Editing an antibody against a Clostridium helix-turn-helix regulator

The antibody Fv in this exercise covered a greasy patch on a helix near the N-terminus of a helix-turn-helix transcriptional regulator from Clostridium cochlearium. Its footprint continued over the following loop and onto a stretch much later in the chain.

Target sequence: MLSQEKMKFLRILHGISQKELAKEIGCTRNHISMVENRNNVCTEDFYNKYIKAIYKISSAKNEVIEDKVAEVQTELKNIKNK

Starting heavy and light chains: VH: EVQLVESGGGLIQPGGSLRLSCAASGLLLRINFVSWVRQAPGKGLEWVSVIINGGPPHYADSVKGRFTISRDNSKNTLYLQMNSLRAEDTAVYYCARMGYSDSSWGQGTLVTVSS VL: DIQMTQSPSSLSASVGDRVTITCQASQDMSYFFNWYQQKPGKAPKLLIYDISNLKTGVPSRFSGSGSGTDFTFTISSLQPEDIATYYCQQLTPGRITFGQGTRLEIK

Folding the sequences together gives this model.
């Protein structure tokens, strides 16, 4: 299991807010904050939900971003060539 | 596919200024951990600066007070404003996105500081 | 600030040899420790993340281990395409630190 500091940094690396994560897990933003700052224990069950939610949210964001950026780049290239 | 393209490098005299740009595609800079890393000719990698959403920018001691990192979210572009340039700032400057299990790097832009 | 010291700074080995590179951090920051490969004229590539995990597509001859402040990178059987400079890295929210690099050459 990652330490609670590493869990927090993992969330930050993926650009996920505590609010987004809390919504996906089904807990409060404050509960996320308390676990990340070692103000509450991190159970194995919560850890697994936390990690699963991080990758689910991150995967969804990357799919949307890739599609939209590819569309814009293709349109800009076509405009320049016309 | 993720692409990072650096630009704005060139030859400049000591004391001069340059602004580097890093245009990103395939990711949003706003939600990623993105930094500038430089490499002097024949030398190792040296971290320069990083900016993340929701926090202040951070700088290596060697550039504090001279360099400023910034991001334009509407253009999905990262910047490095370099002032009071010195010969030791001569390097290839990379824009790099750092993830947990991956990273993405541009090809770099060369900055040469010489009289 | 955190310093990362690699050993050796350069080495020369034969194809098939076991190669070991070490990295020592000046303090444990409890964040992510990674290994990068850089081939001449190319941008660095991530090989190993969070001490011991191989990035997707990296050959199994590469491995990493360590804890606290002492970390080890190993190539179990050196191949000609492994000619590169290798860097350890510590990734933190406010600072990224690289080792000075280890240049690996084939005899």
């Amino acid at each position: 299991m990652l330490s609670q500091e590493k869990m927090k940094f993992l969330r930050i690396l993926h650009g996920i807010s505590q609010k987004e994560l809390a919504k996906e897990i089904g807990c409060t933003r404050n509960h996320i904050s308390m676990v990340e700052n070692r103000n509450n224990v991190c159970t194995e069950d919560f850890y697994n939900k936390y990690i699963k939610a991080i990758y689910k949210i991150s995967s969804a964001k990357n799919e949307v971003i890739e599609d939209k950026v590819a569309e814009v780049q293709t349109e800009l290239k076509n405009i320049k060539n016309k | 596919e993720v692409q990072l393209v650096e630009s704005g490098g060139g030859l400049i005299q000591p004391g001069g200024s340059l602004r580097l740009s890093c245009a990103a595609s395939g990711l949003l800079l706003r939600i990623n951990f993105v930094s500038w890393v430089r490499q002097a000719p024949g030398k190792g990698l040296e971290w320069v600066s990083v900016i993340i959403n929701g926090g202040p920018p951070h700088y290596a001691d060697s550039v504090k007070g001279r360099f400023t990192i910034s991001r334009d979210n509407s253009k999905n572009t990262l910047y490095l404003q370099m002032n009071s340039l010195r010969a030791e700032d001569t390097a290839v400057y990379y824009c790099a996105r750092m993830g947990y299990s991956d990273s993405s790097w541009g090809q770099g832009t060369l900055v040469t500081v010489s009289s | 600030d955190i310093q990362m010291t690699q050993s050796p700074s350069s080495l020369s080995a034969s194809v098939g040899d076991r190669v070991t590179i070490t990295c020592q951090a000046s303090q444990d920051m409890s964040y992510f420790f990674n290994w990068y490969q850089q081939k001449p004229g190319k941008a660095p590539k991530l090989l190993i993340y969070d001490i011991s995990n191989l990035k997707t597509g990296v050959p199994s001859r590469f491995s990493g281990s360590g804890s606290g402040t002492d970390f080890t990178f190993t190539i179990s059987s050196l191949q000609p395409e492994d000619i590169a400079t290798y860097y350890c890295q510590q990734l933190t929210p406010g600072r990224i630190t690289f080792g000075q690099g280890t240049r690996l050459e084939i005899k």

Residues are numbered sequentially along each chain, not by an antibody scheme. At the start, heavy F33 and light Y31, F32, L91 and P93 surrounded target F9, and several also reached target L13. Heavy Y100 lay against target L10, and light D50 formed a salt bridge with target K6. Heavy L28 and I31 met target I65 and K61, respectively.

Nothing was measured in a lab: every structure and every effect was computed. Each round was compared with the parent sequence, meaning the best design up to that point.

Round 1 made heavy G26Q + L27Y + Y100Q with light Y31H, which was predicted to be very harmful. No reliable complex emerged, so the new contacts could not be read. The tyrosines had covered target L10 and F9, and more polar replacements may have suited those greasy residues poorly.

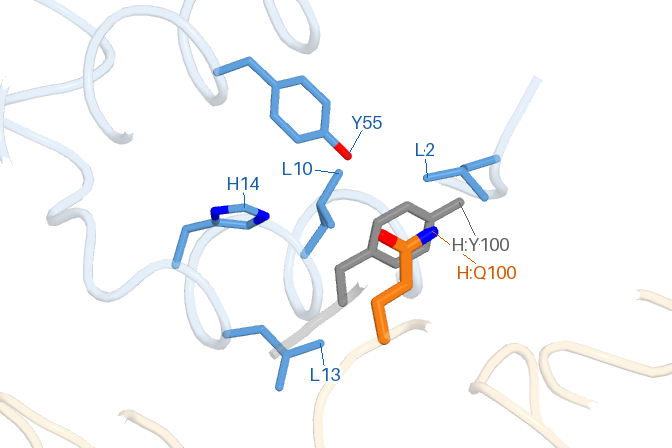
Heavy Y100Q near target L10, L13 and Y55, with the old side chain gray, the new one orange and target residues blue. In every panel, a dashed line is a polar contact in that particular model; a bond that most other predictions lack is treated as absent in the text.

In round 2, heavy L27F + I52N + Y100R with light L91I was also predicted to be very harmful. Again the antibody found no convincing placement. Both sets had removed the ring beside target L10, making heavy 100 a suspect, though neither tested it alone.

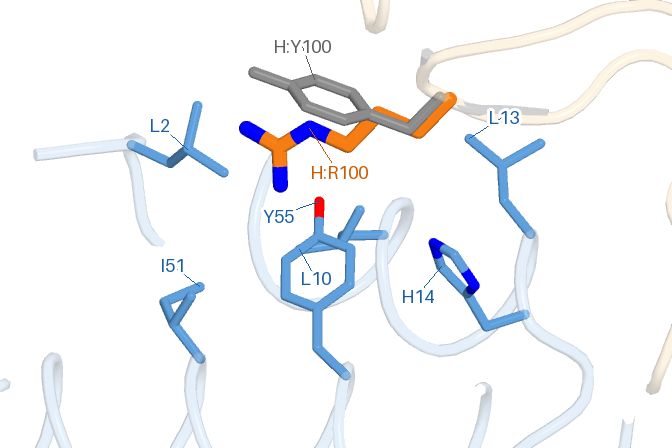
Heavy Y100R, laid onto the earlier pose, near target L10, L13 and Y55.

Round 3 combined heavy L28R + I31Y + N53P with light M29K, and the prediction was helpful. The antibody shifted. Heavy R28 kept contact with target I65 and added a backbone hydrogen bond to target N62. Heavy Y31 spanned target K61 and I65, giving up the isoleucine's backbone bond to target G15, against which heavy P53 now rested. Light K29 made no lasting contact, and light Y31 left target F9. The broader heavy-chain fit may explain the gain, and these edits entered the parent sequence.

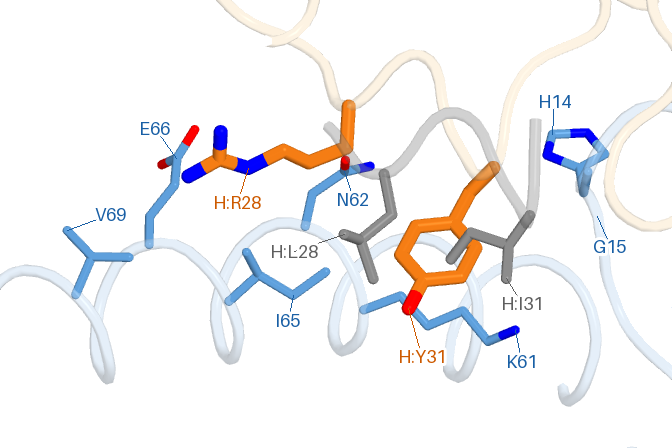
Heavy I31Y + L28R with target G15, K61, N62 and I65.

Light Y31S + T92S, in round 4, was predicted to be helpful and was carried forward. Before and after, these positions only grazed target K6 and F9, respectively. However, light K29 now lay against target E5. Smaller neighbors may have let the lysine settle beside that acidic residue.

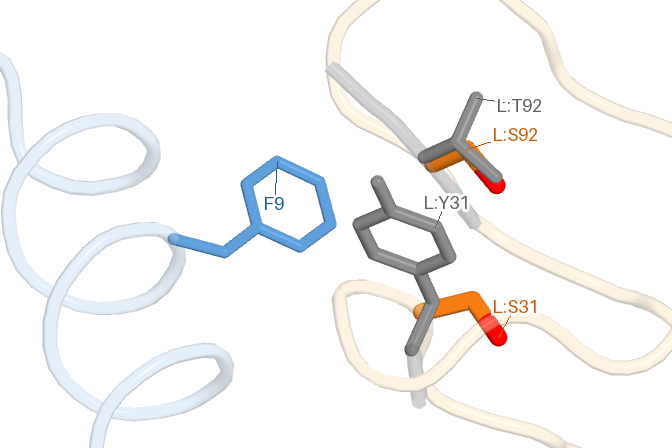
Light Y31S + T92S near target F9, with the old binder laid onto the new pose.

Round 5 tried heavy I52N + Y100W, a pair predicted to be harmful. The tryptophan kept the tyrosine's contacts with target L2 and L10 and added target Y55, while the asparagine lost a faint touch on target I12. Heavy L27 also gained target N62. The contacts did not explain the decline: touching more of the target did not guarantee a better design.

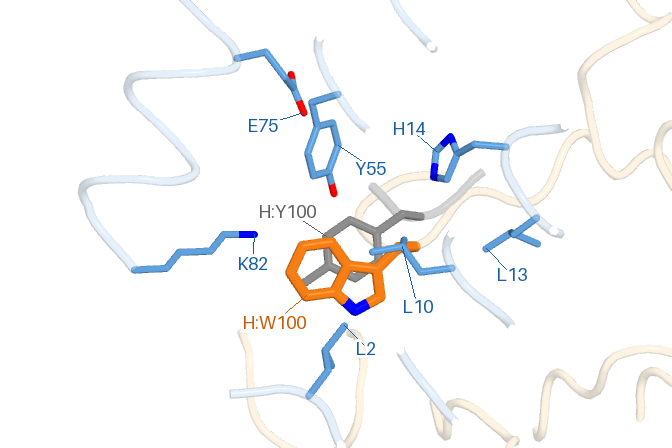
Heavy Y100W among target L2, L10 and Y55.

For round 6, heavy Y31E with light F32E was predicted to be very harmful. The antibody took a different pose. Heavy 31 left target K61, and light 32 moved from target K6, F9 and L13 to K8 and I12. Although lysines were nearby, glutamates probably could not replace the rings' broad nonpolar faces.

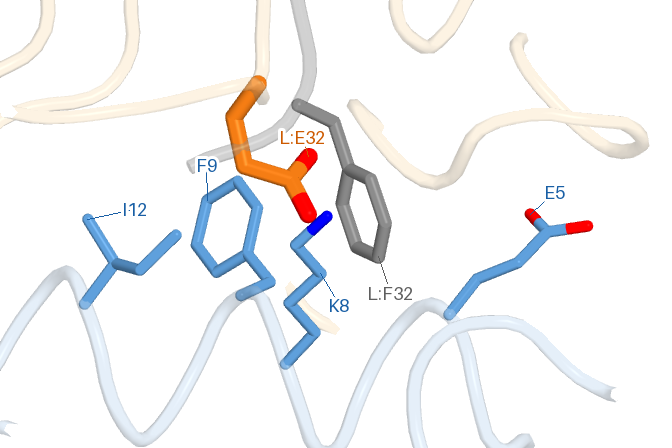
Light F32E with target K8, F9 and I12, the old binder laid onto the new pose.

Heavy F33Y + S101P came in round 7 and was predicted to be helpful, so both joined the parent sequence. Heavy Y33 covered target F9 and L13 as the phenylalanine had. Heavy P101 came within reach of target Y55, and neighboring heavy Y100 gained a backbone hydrogen bond to that residue. Proline restricts the backbone and may have held the loop in a useful shape, although the edits were not separated.

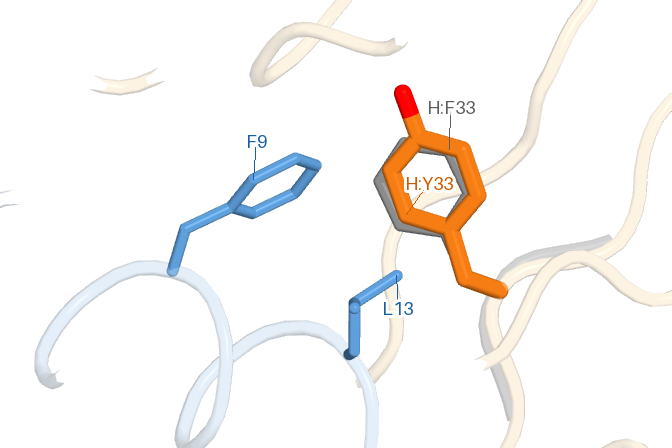
Heavy F33Y beside target F9 and L13.

Round 8 brought heavy P53K + G99A + P101E with light K29D, predicted to be harmful. Heavy K53 still met target G15 but placed a positive charge near target K61. Light D29 only skimmed acidic target E5, and heavy Y100 lost its bond to target Y55. Like charges and a looser loop were both plausible costs.

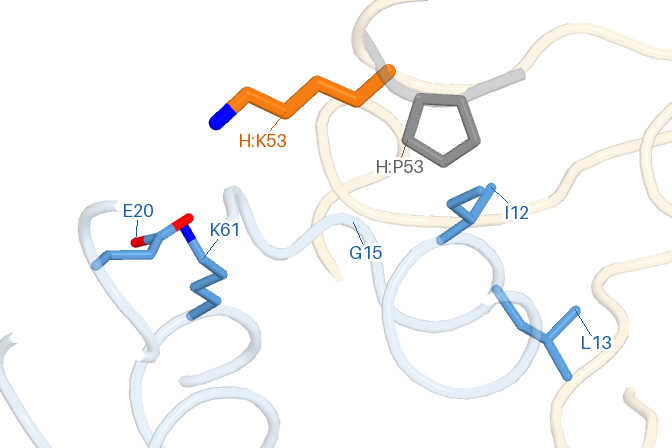
Heavy P53K near target G15 and K61.

In round 9, heavy I52V + G99A was predicted to be harmless, leaving the parent sequence in place. Valine brushed target I12 as isoleucine had, and alanine grazed target H14 as well as L13. These marginal contacts seemed to tolerate a methyl group more or less, so G99A was probably not the problem in round 8.

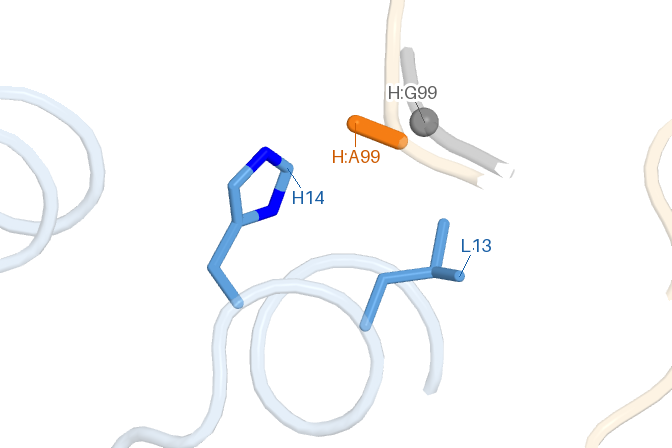
Heavy G99A beside target L13 and H14.

The prediction for round 10, heavy M98Y + G99A, was likewise harmless, and neither edit was kept. Heavy 98 only skirted target L13 as either residue, and the faint contact of heavy 99 moved from target L13 to H14. An extra ring apparently offered little without a surface to lie against.

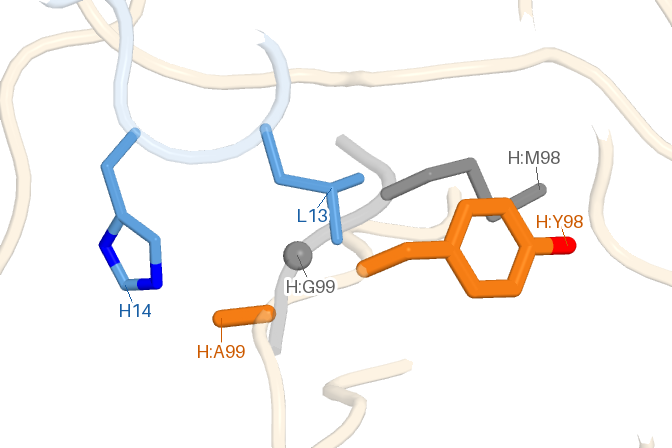
Heavy M98Y + G99A near target L13 and H14.

Round 11 paired heavy D102V with light F32P and was predicted to be very harmful. No dependable complex formed in the model. Heavy D102 had made no regular contact, whereas light F32 had bridged target L2, K6, F9 and L13. Losing that ring was the likelier cause, though either edit could have distorted its loop.

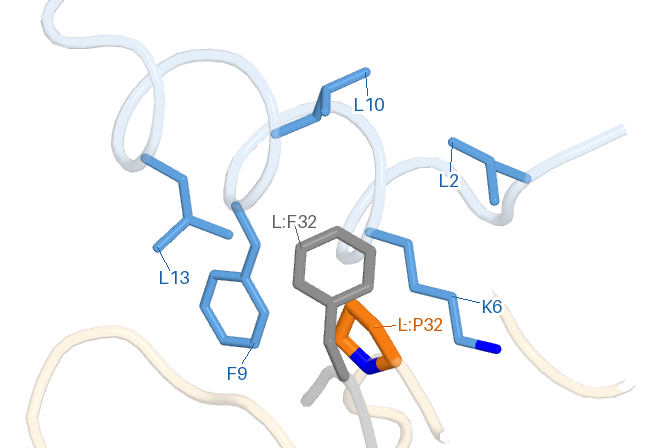
Light F32P with target L2, K6, F9 and L13.

Heavy G26K with light L91V, in round 12, was predicted to be harmful. The lysine gained only a glancing contact with target N62, and the valine still met target F9. Contacts alone gave no clear reason, but valine branches closer to the backbone than leucine and may have fitted the ring less well.

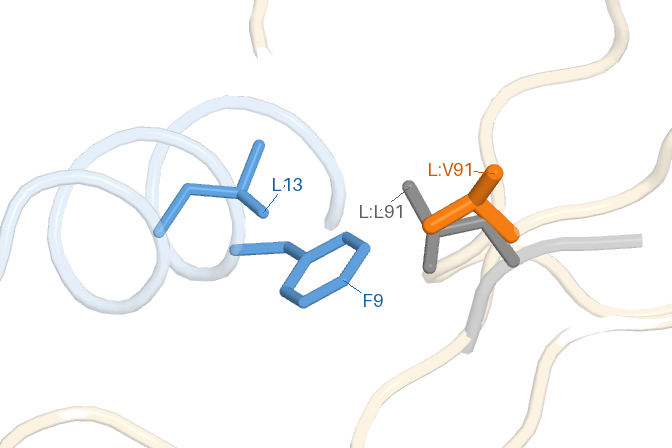
Light L91V beside target F9 and L13.

In round 13, heavy Y31R with light S52Y was predicted to be very harmful. Light 52 stayed clear of the target, while heavy 31 left target K61 and merely brushed I12 and S17. As the pose shifted, heavy R28 and N32 lost their hydrogen bonds to target N62, and heavy P53 left target G15. New contacts with target I12 and L13 apparently did not compensate. An arginine may have been unwelcome beside the target's lysine.

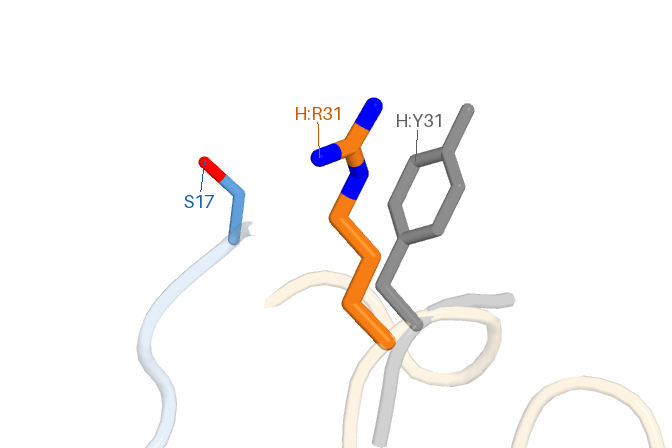
Heavy Y31R near target S17, with the old binder laid onto the new pose.

Round 14 made heavy Y33F with light F32Y, and this exchange was predicted to be very harmful. The antibody docked differently. Heavy F33 added target K6 and L10, while light Y32 abandoned the F9 patch for target K8 and I12, as glutamate had in round 6. Heavy F33 had been compatible with the earlier pose, which suggested that the hydroxyl at light 32 was the greater difficulty.

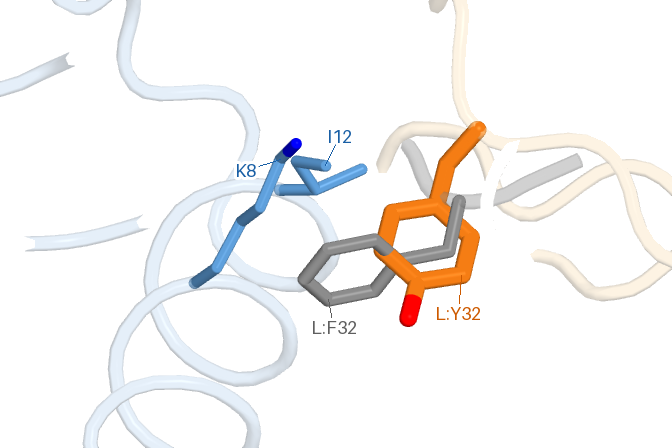
Light F32Y with target K8 and I12, the old binder laid onto the new pose.

Heavy Y31R + I52L + P53T + G99Y, tried in round 15, was predicted to be very harmful. Heavy R31 formed a salt bridge with target E20 but sat close to the like charge of target K61. Heavy L52 and T53 lost touch with the target, and heavy Y100 lost target L2, although heavy Y99 gained target H14. A new salt bridge did not appear to make up for the lost packing.

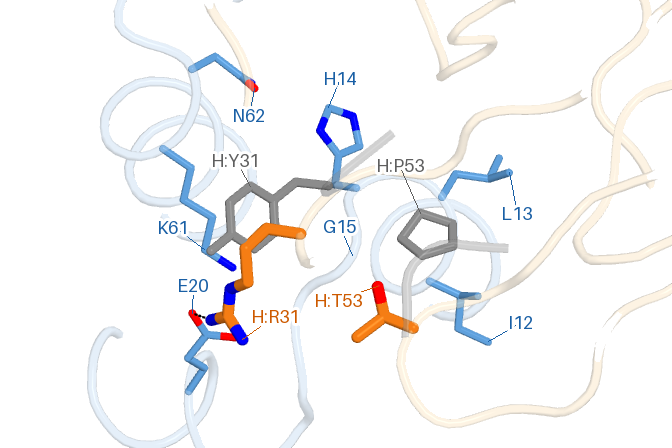
Heavy Y31R + P53T near target G15, E20 and K61.

Round 16 introduced heavy R28G with light D50N, which was predicted to be harmful. Glycine kept the backbone bond to target N62 but had no side chain to lay against it. At light 50, the salt bridge with target K6 became a neutral hydrogen bond. Either loss could have mattered.

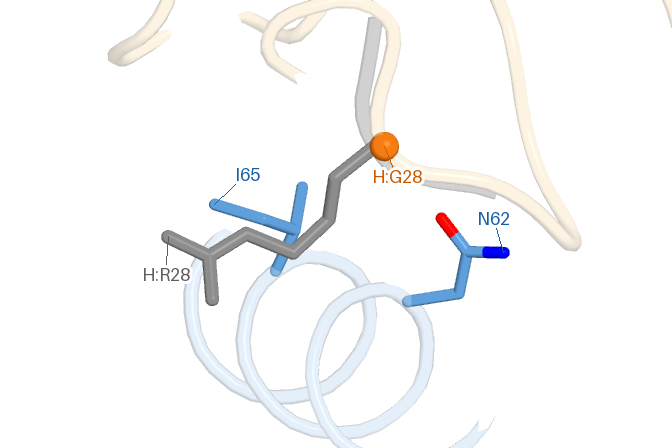
Heavy R28G near target N62 and I65, with the old binder laid onto the new pose.

For light L91I + P93A, in round 17, the prediction was very harmful. Both positions still met target F9, and light F32 even added target L10, so the contacts left the result unexplained. Isoleucine's branching or the loss of proline's rigidity may have altered the fit around the ring.

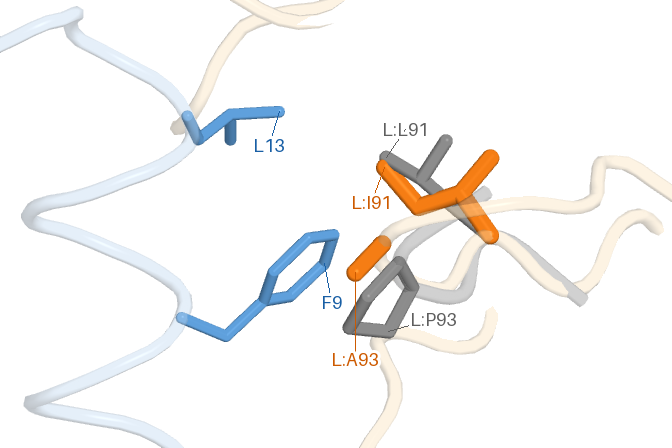
Light L91I + P93A beside target F9 and L13, with the old binder laid onto the new pose.

Round 18 combined heavy Y33F + Y100F with light L54R + S92R and was predicted to be very harmful. Heavy F33 kept its contacts. Heavy F100 traded target L2 for L13 and added a backbone bond to target H14. Neither arginine engaged the target closely, while light K29 lost target E5 and light F32 lost target L13. Despite small gains elsewhere, the light chain may have been unsettled, but no single edit could be blamed.

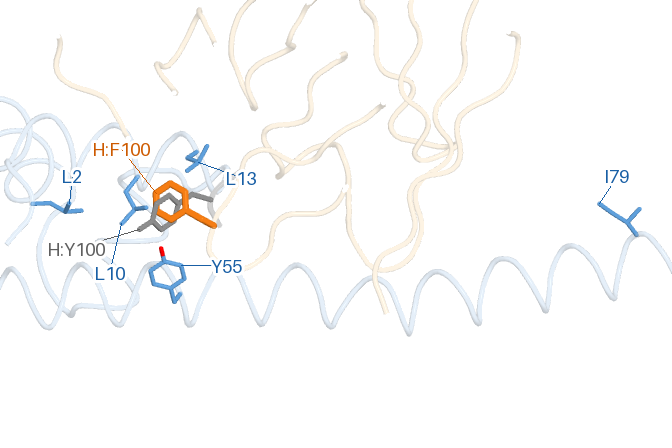
Heavy Y100F among target L2, L10, L13 and Y55.

The best design was the one from round 7, carrying heavy L28R + I31Y + F33Y + N53P + S101P and light M29K + Y31S + T92S. It was predicted to be far better than the start, with a confidently modelled interface.

Final heavy and light chains: VH: EVQLVESGGGLIQPGGSLRLSCAASGLRLRYNYVSWVRQAPGKGLEWVSVIIPGGPPHYADSVKGRFTISRDNSKNTLYLQMNSLRAEDTAVYYCARMGYPDSSWGQGTLVTVSS VL: DIQMTQSPSSLSASVGDRVTITCQASQDKSSFFNWYQQKPGKAPKLLIYDISNLKTGVPSRFSGSGSGTDFTFTISSLQPEDIATYYCQQLSPGRITFGQGTRLEIK

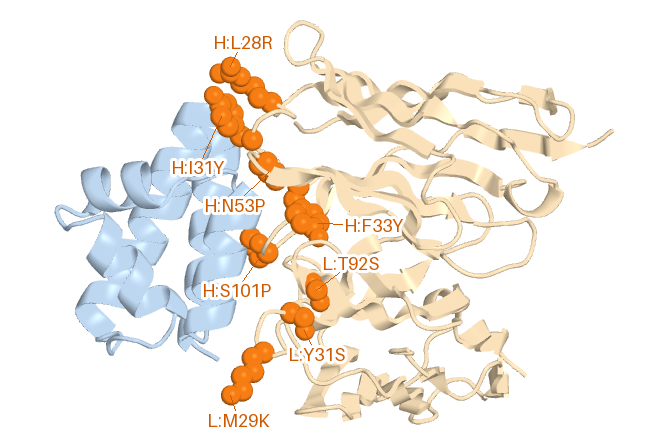
The final complex, with the target pale blue, the binder pale orange and side chains that differ from the start as orange spheres.

For this target, the predictions favored rings and nonpolar side chains over F9 and L13: tyrosine at heavy 33, phenylalanine at light 32, leucine at light 91 and proline at light 93. They favored tyrosine at heavy 100, covering target L2 and L10, with proline beside it. At the edges, they favored heavy Y31 against target K61, heavy P53 against target G15, and heavy R28 and N32 hydrogen bonded to target N62. Light D50 and K29 supplied complementary charges for target K6 and E5, with small serines at light 31 and 92.

The predictions disfavored charged residues at heavy 31, positive charge near target K61, and every set that replaced light F32, light L91 or heavy Y100, even conservatively. Because edits always came in groups, these preferences remain inferences about individual positions.